Mutating a minibinder against a DUF1415 protein

The target is a bacterial DUF1415 domain-containing protein.

Target sequence: MSNYTVPEIIQQTKNWVERIVVGFNFCPFAKREVLRNSIRYLVSTSSSMEFVMLEFVEELKRMDADETIETTLIIYPKLFGDFEEYLDLVDMGQSFLQQLGYEGTYQLASFHPEYCFADVEQDDASNFTNRSPYPTLHLIREASIERALEHYDNPESIPDRNIAFAREKGKKVLQKILLDCYQL

Starting binder sequence: MKYEDMTEEELEKRVEELKEKYEVYATDEQGEEIGKIIDIIYERGELELLMKALEVFFKYHKRKKEQQ

Modelled complex:
Amino acid sequence: MSNYTVPEIIQQTKNWVERIVVGFNFCPFAKREVLRNSIRYLVSTSSSMEFVMLEFVEELKRMDADETIETTLIIYPKLFGDFEEYLDLVDMGQSFLQQLGYEGTYQLASFHPEYCFADVEQDDASNFTNRSPYPTLHLIREASIERALEHYDNPESIPDRNIAFAREKGKKVLQKILLDCYQL
Amino acid sequence: MKYEDMTEEELEKRVEELKEKYEVYATDEQGEEIGKIIDIIYERGELELLMKALEVFFKYHKRKKEQQ
């Protein structure tokens, strides 16, 4: 069980967003949202899948009602520590977006402490583009993504650029920076 | 079918019917149906039924994945 409070978990996640996601430009969308203060941080205290799903539905409705929230990071400090279980959550969340009619309105991006891309070795530095302090779901407005990429010259090159950058930095450096994000 | 006009009891009966159908085979239409029902019972604040419907949606998702 995590010994950190909700505000501490949020701060650890903010450290990660600022130092890695924005700091290494892994997500151009994130930089804009930090500057606009439009990221909502939600720490889940749920202990069951049914409450996790309820929280997810509630967050979709909250974003519908409040356009100032461009994205929500749903943080799971107590659940989904196993990456396979986390992938089941991601699949469920995607299915939920489809079946509630949110395809085309919101996207879901995934972050996890042990994130591993398909067909990539677990110790490959490129995995650190998606390694976060806690299992995290990222709900993003499609419209906000479109705006962030409107003037981006070659958005399709972002994954390749991120892979190359992470490999140049190296696993040991990135791991230390990630671990330092927990320090308050 | 107008789910907005259904009572809580009628919606609960439909959720149970969908649960039984997912034991056999799940279709995209049935997933869309349970999603619409979840949206309505959420807006009505029918928490007990909402939790049941979310469990049924979980079964739908699991069945769909097995069918792939």

All structures here are computer models, and every effect on binding is predicted from them rather than measured.

1. Q: What happens when the binder takes D to F at position 39 and M to A at position 51? A: Predicted affinity is lower, so the starting design remains the parent sequence. D39, on binder helix 2, forms a salt bridge with target K61, while M51, on helix 3, rests against target E50 and F51. The variant cannot be placed reliably, and losing either the charge or the packing could be responsible.

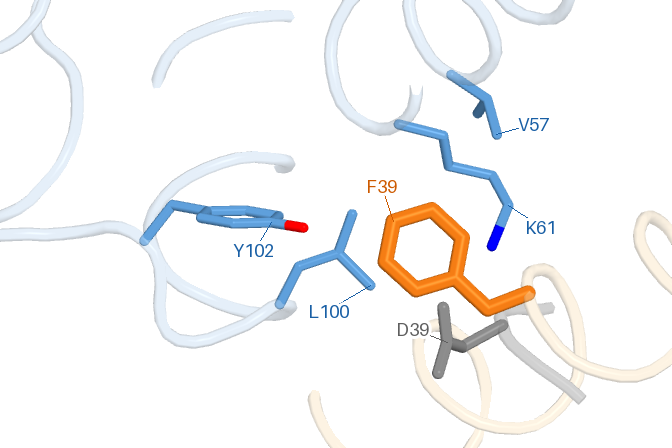
D to F at position 39 near target V57, K61, L100 and Y102, with the old side chain gray, the new one orange and target residues blue. Throughout, dashed lines are the polar contacts of just the one model drawn; the text counts only contacts that most of the models share.

2. Q: How does the binder respond to G to S at position 31 with Y to F at position 42? A: Computed binding goes down sharply. In the parent sequence, G31 grazes target Q99, and Y42 lies against target V57, E58 and K61. The variant's placement is uncertain. Serine may crowd a close approach, or the tyrosine hydroxyl may suit its charged neighbours.

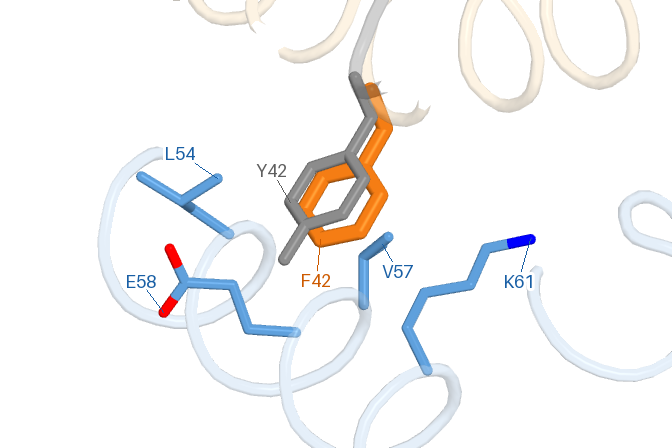
Y to F at position 42, with target L54, V57, E58 and K61.

3. Q: What about E to K at position 32 with F to I at position 58? A: Predicted affinity is much higher, and this becomes the parent sequence. K32 preserves the backbone hydrogen bond to target Q99. I58 keeps the ring's contacts with target M49, M53 and M92 and adds E50, although binder I38 leaves target L100. A branched side chain may fit these methionines better, and lysine may suit an acidic target, but neither mutation is tested alone.

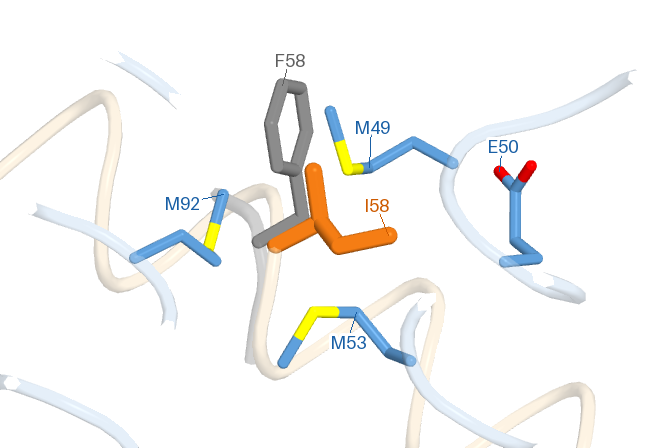
F to I at position 58, with target M49, E50, M53 and M92.

4. Q: What does L to A at position 54 do? A: It is predicted to be severely damaging. Binder L54, on helix 3, nestles against target M53, L54 and F96, and with alanine the model finds no dependable binding arrangement. A methyl group is probably too small to fill this hydrophobic patch.

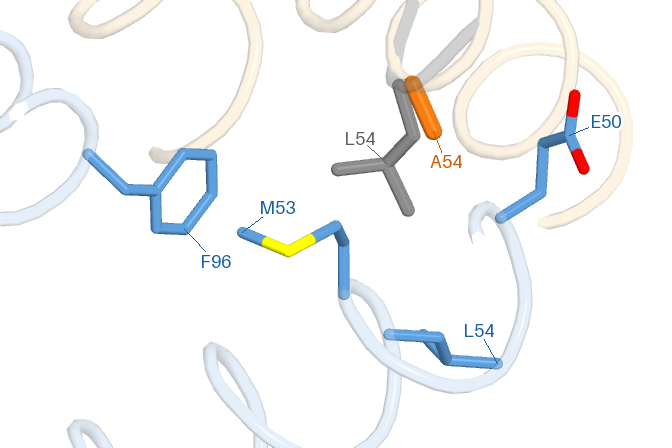
L to A at position 54, overlaid on the parent's pose, with target E50, M53, L54 and F96.

5. Q: How does Y to W at position 60 fare? A: The calculation favors it, and it joins the parent sequence. Binder Y60 both touches target Q99 and hydrogen-bonds to it, whereas tryptophan keeps only the packing. A broader ring against the glutamine apparently outweighs the lost bond.

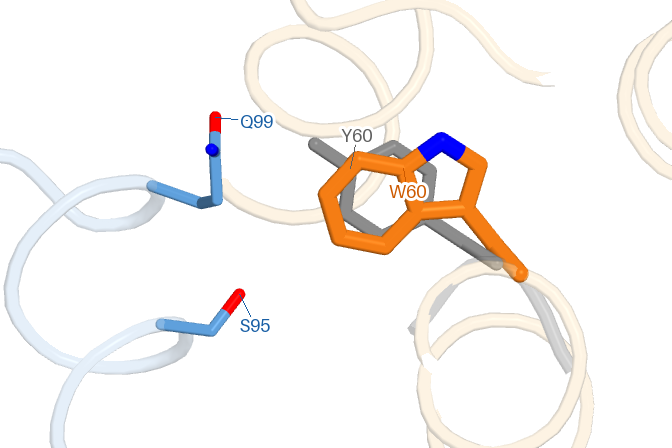
Y to W at position 60, with target S95 and Q99.

6. Q: What follows from D to L at position 39? A: The variant is predicted to bind far more weakly. The salt bridge to target K61 disappears, and leucine finds no lasting partner. The binder shifts, separating its Y42 from target V57 and its M51 from target L54. In this sequence, the charge pair seems to help hold the binder in position.

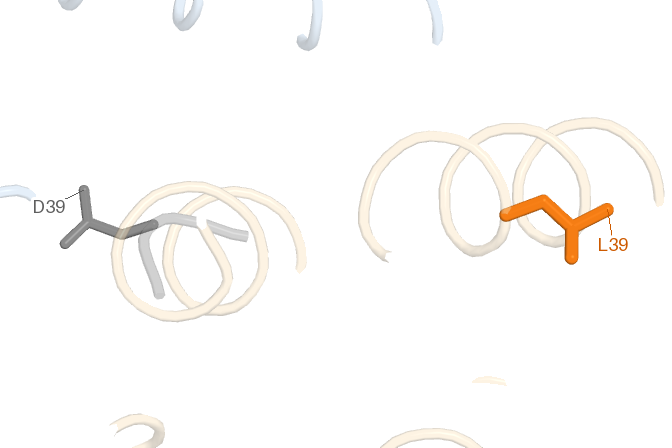
D to L at position 39, with the old binder overlaid on the new pose and no target residue near enough to draw.

7. Q: What if D to L at position 39 comes with L to R at position 47? A: Computed binding goes up, and both mutations enter the parent sequence. On binder helix 3, L47 has no regular partner, but R47 forms a salt bridge with target E58. L39 gives up target K61 and now settles against L100, while binder Y42 loses target V57. Arginine is the only difference from trial 6, so its bridge plausibly supplies the anchor that lets leucine pack.

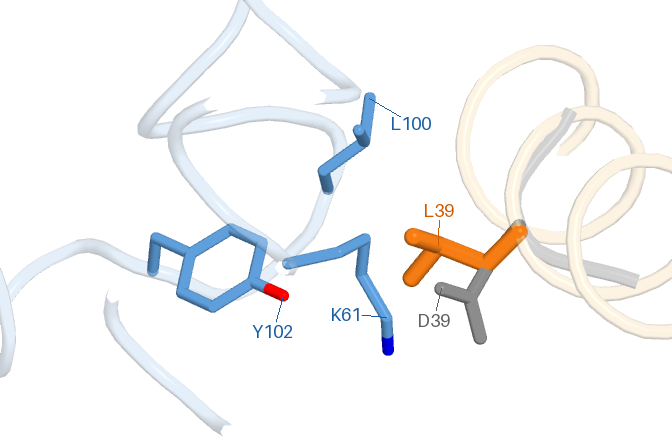
D to L at position 39, with target K61, L100 and Y102.

8. Q: What is the effect of E to I at position 43? A: Predicted affinity drops. In the current parent sequence, E43 on helix 2 provides the salt bridge to target K61. Isoleucine cannot pair with a charge and makes no consistent contact. Binder Y42 regains target V57, but that apparently does not compensate.

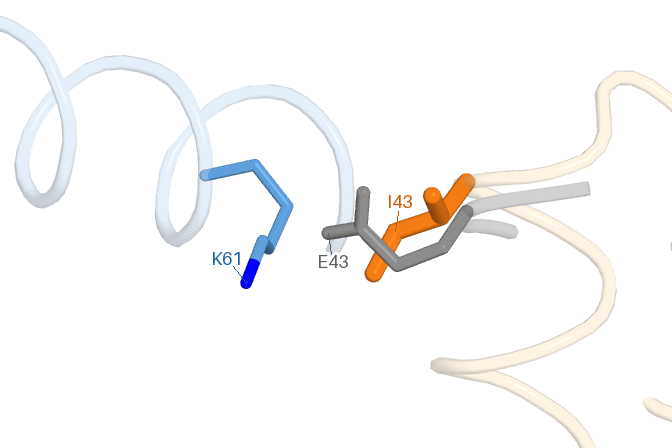
E to I at position 43, with target K61.

9. Q: How do K to R at position 32 and G to D at position 35 work together? A: The calculation strongly disfavors them. R32 touches target Q99 but lacks the backbone hydrogen bond of K32. Where binder G35 only brushes target Q99 and L100, aspartate presses on F96 and L100 and hydrogen-bonds to Q99. Binder F57 also loses target Q99, and binder H61 loses its hydrogen bond to target S95. Forcing a charge against hydrophobic residues is a likely cost, though the two mutations are not separated.

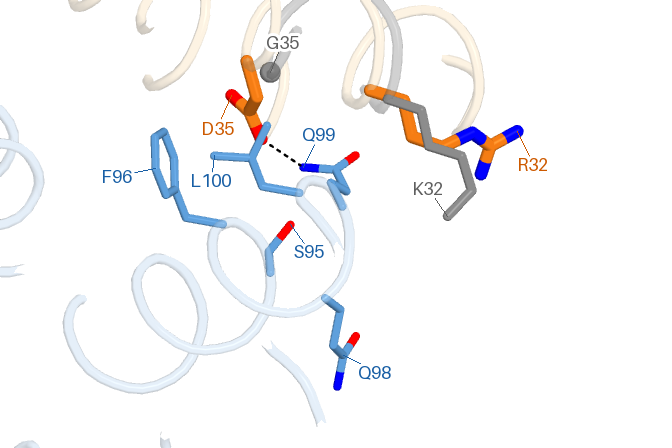
G to D at position 35 and K to R at position 32, with target S95, F96, Q98, Q99 and L100.

10. Q: What comes of L to F at position 54 with F to V at position 57? A: Computed binding falls. F54 adds target E50 and V57 to leucine's contacts, while binder V57 keeps target F96 and gains M53 but loses M92 and Q99. Some contacts form elsewhere, yet binder L50 and M51 leave target L54, and K32 loses its bond to target Q99. Moving bulk along helix 3 may upset the surrounding fit.

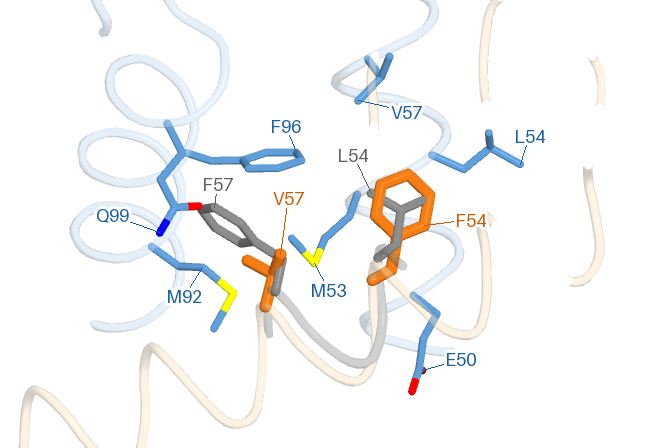
L to F at position 54 and F to V at position 57, with target E50, M53, L54, V57, M92, F96 and Q99.

11. Q: What about E to D at position 43 with H to F at position 61? A: Predicted affinity is much lower. The parent's E43 pairs with target K61, and its H61, on helix 3, touches target D91 and M92 and hydrogen-bonds to S95. The variant's position is too uncertain to read contacts from. Aspartate has a shorter reach and phenylalanine has no polar group, so either could contribute.

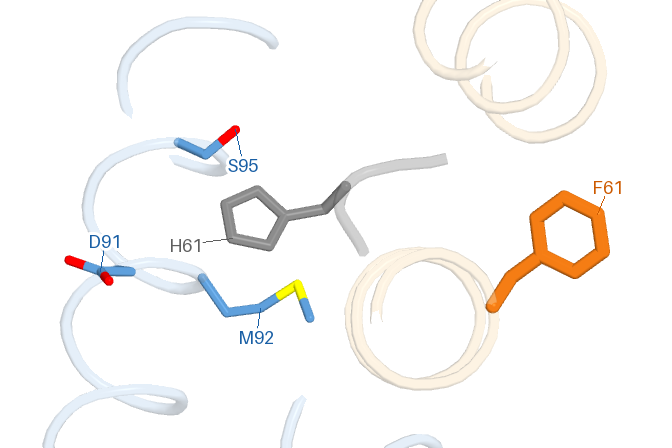
H to F at position 61, overlaid on the parent's pose, with target D91, M92 and S95.

12. Q: What happens with L to A at position 54 and F to Y at position 57? A: The pair is predicted to be highly damaging. A54 touches target E50 and L54 but no longer M53 or F96. Y57 trades target Q99 for M53 and hydrogen-bonds to the backbone of F96. Binder I38 loses target F96, and binder H61 its bond to target S95. Given trial 4, the missing leucine is the likely cause.

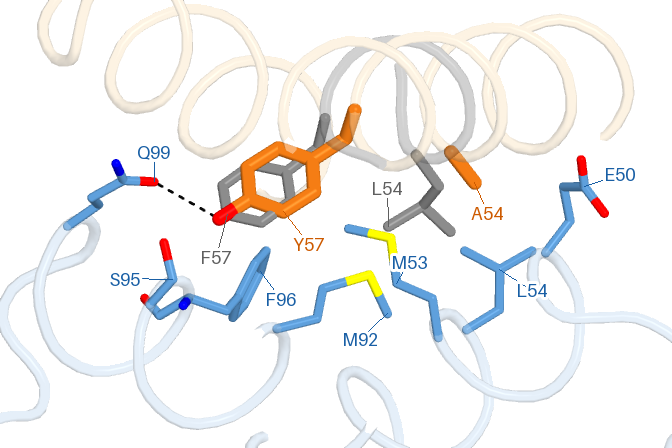
F to Y at position 57 and L to A at position 54, with target E50, M53, L54, M92, S95, F96 and Q99.

13. Q: How does the binder fare with Y to L at position 42 and I to T at position 58? A: Computed binding goes down steeply. L42 swaps target E58 for V57 while staying against K61, and binder E43 loses its salt bridge. T58 keeps target M49 and M92 but lets go of E50 and M53. Smaller, polar threonine probably suits the methionines poorly, although the change at 42 may share the blame.

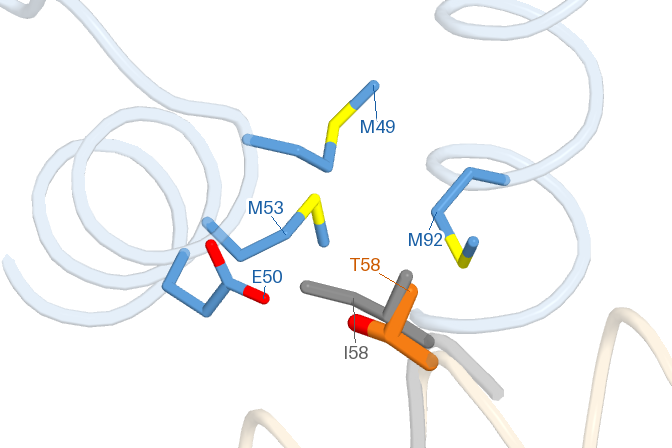
I to T at position 58, with target M49, E50, M53 and M92.

14. Q: What does H to L at position 61 do? A: The variant is predicted to bind more weakly. Leucine lies against target M92 and S95 but lacks histidine's contact with D91 and its hydrogen bond to S95. This partly polar site appears to want more than hydrophobic bulk.

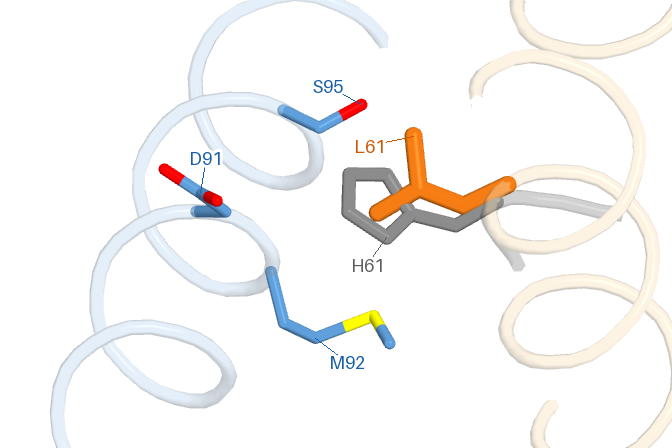
H to L at position 61, with target D91, M92 and S95.

15. Q: What results from L to Q at position 39 with K to P at position 65? A: Predicted affinity falls a long way. Q39 still touches target L100 and adds hydrogen bonds to its backbone and to target K61. P65, however, loses lysine's salt bridges to target D88 and D91, and proline may distort the end of helix 3. That makes proline the likelier culprit, though it is not tested alone.

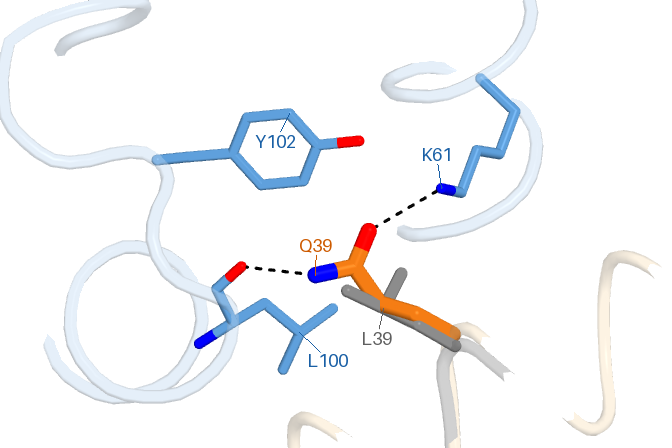
L to Q at position 39, with target K61, L100 and Y102.

16. Q: What about E to D at position 55 with H to Y at position 61? A: The pair is predicted to be tolerated, with essentially no change, and the parent sequence stays. D55, like E55, leaves a negative charge near target E50. Y61 touches target D91, M92 and S95, hydrogen-bonding to D91 instead of S95, while binder I38 loses target F96 and binder F57 loses target M92. One polar ring can seemingly stand in for another here.

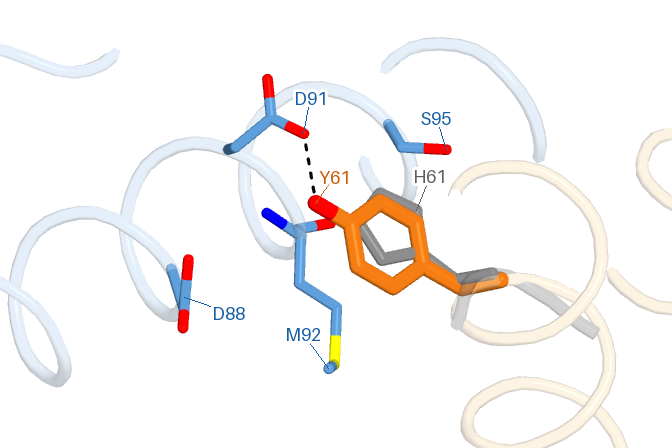
H to Y at position 61, with target D88, D91, M92 and S95.

The best design overall comes from trial 7 and is predicted to bind much more tightly than the start. It carries E to K at position 32, D to L at position 39, L to R at position 47, F to I at position 58 and Y to W at position 60.

Final binder sequence: MKYEDMTEEELEKRVEELKEKYEVYATDEQGKEIGKIILIIYERGERELLMKALEVFIKWHKRKKEQQ

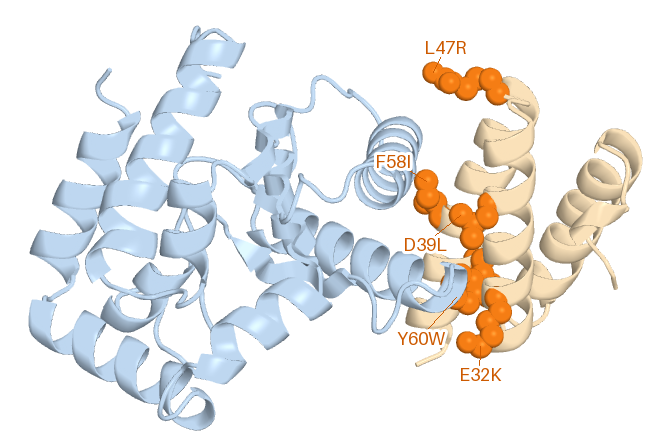
The final complex, with the target pale blue, the binder pale orange and side chains that differ from the start as orange spheres.

The predictions favor a hydrophobic face on binder helix 3 covering target M49, M53, L54, M92 and F96. Leucine at binder position 54 has the clearest support, with F57 and I58 alongside it. Tryptophan is preferred at 60, against target Q99, and position 61 suits a ring that can hydrogen-bond near target D91 and S95.

Around this core, the models favor complementary charges: binder E43 for target K61, R47 for target E58, and probably K65 for target D88 and D91. Binder L39 is favored against target L100 only when R47 accompanies it.

The calculations argue against shrinking binder position 54, removing a salt bridge without a replacement, or making position 61 purely hydrophobic. More tentatively, since these mutations come in pairs, they discourage replacing G31, G35 or Y42, or placing threonine at 58 or proline at 65.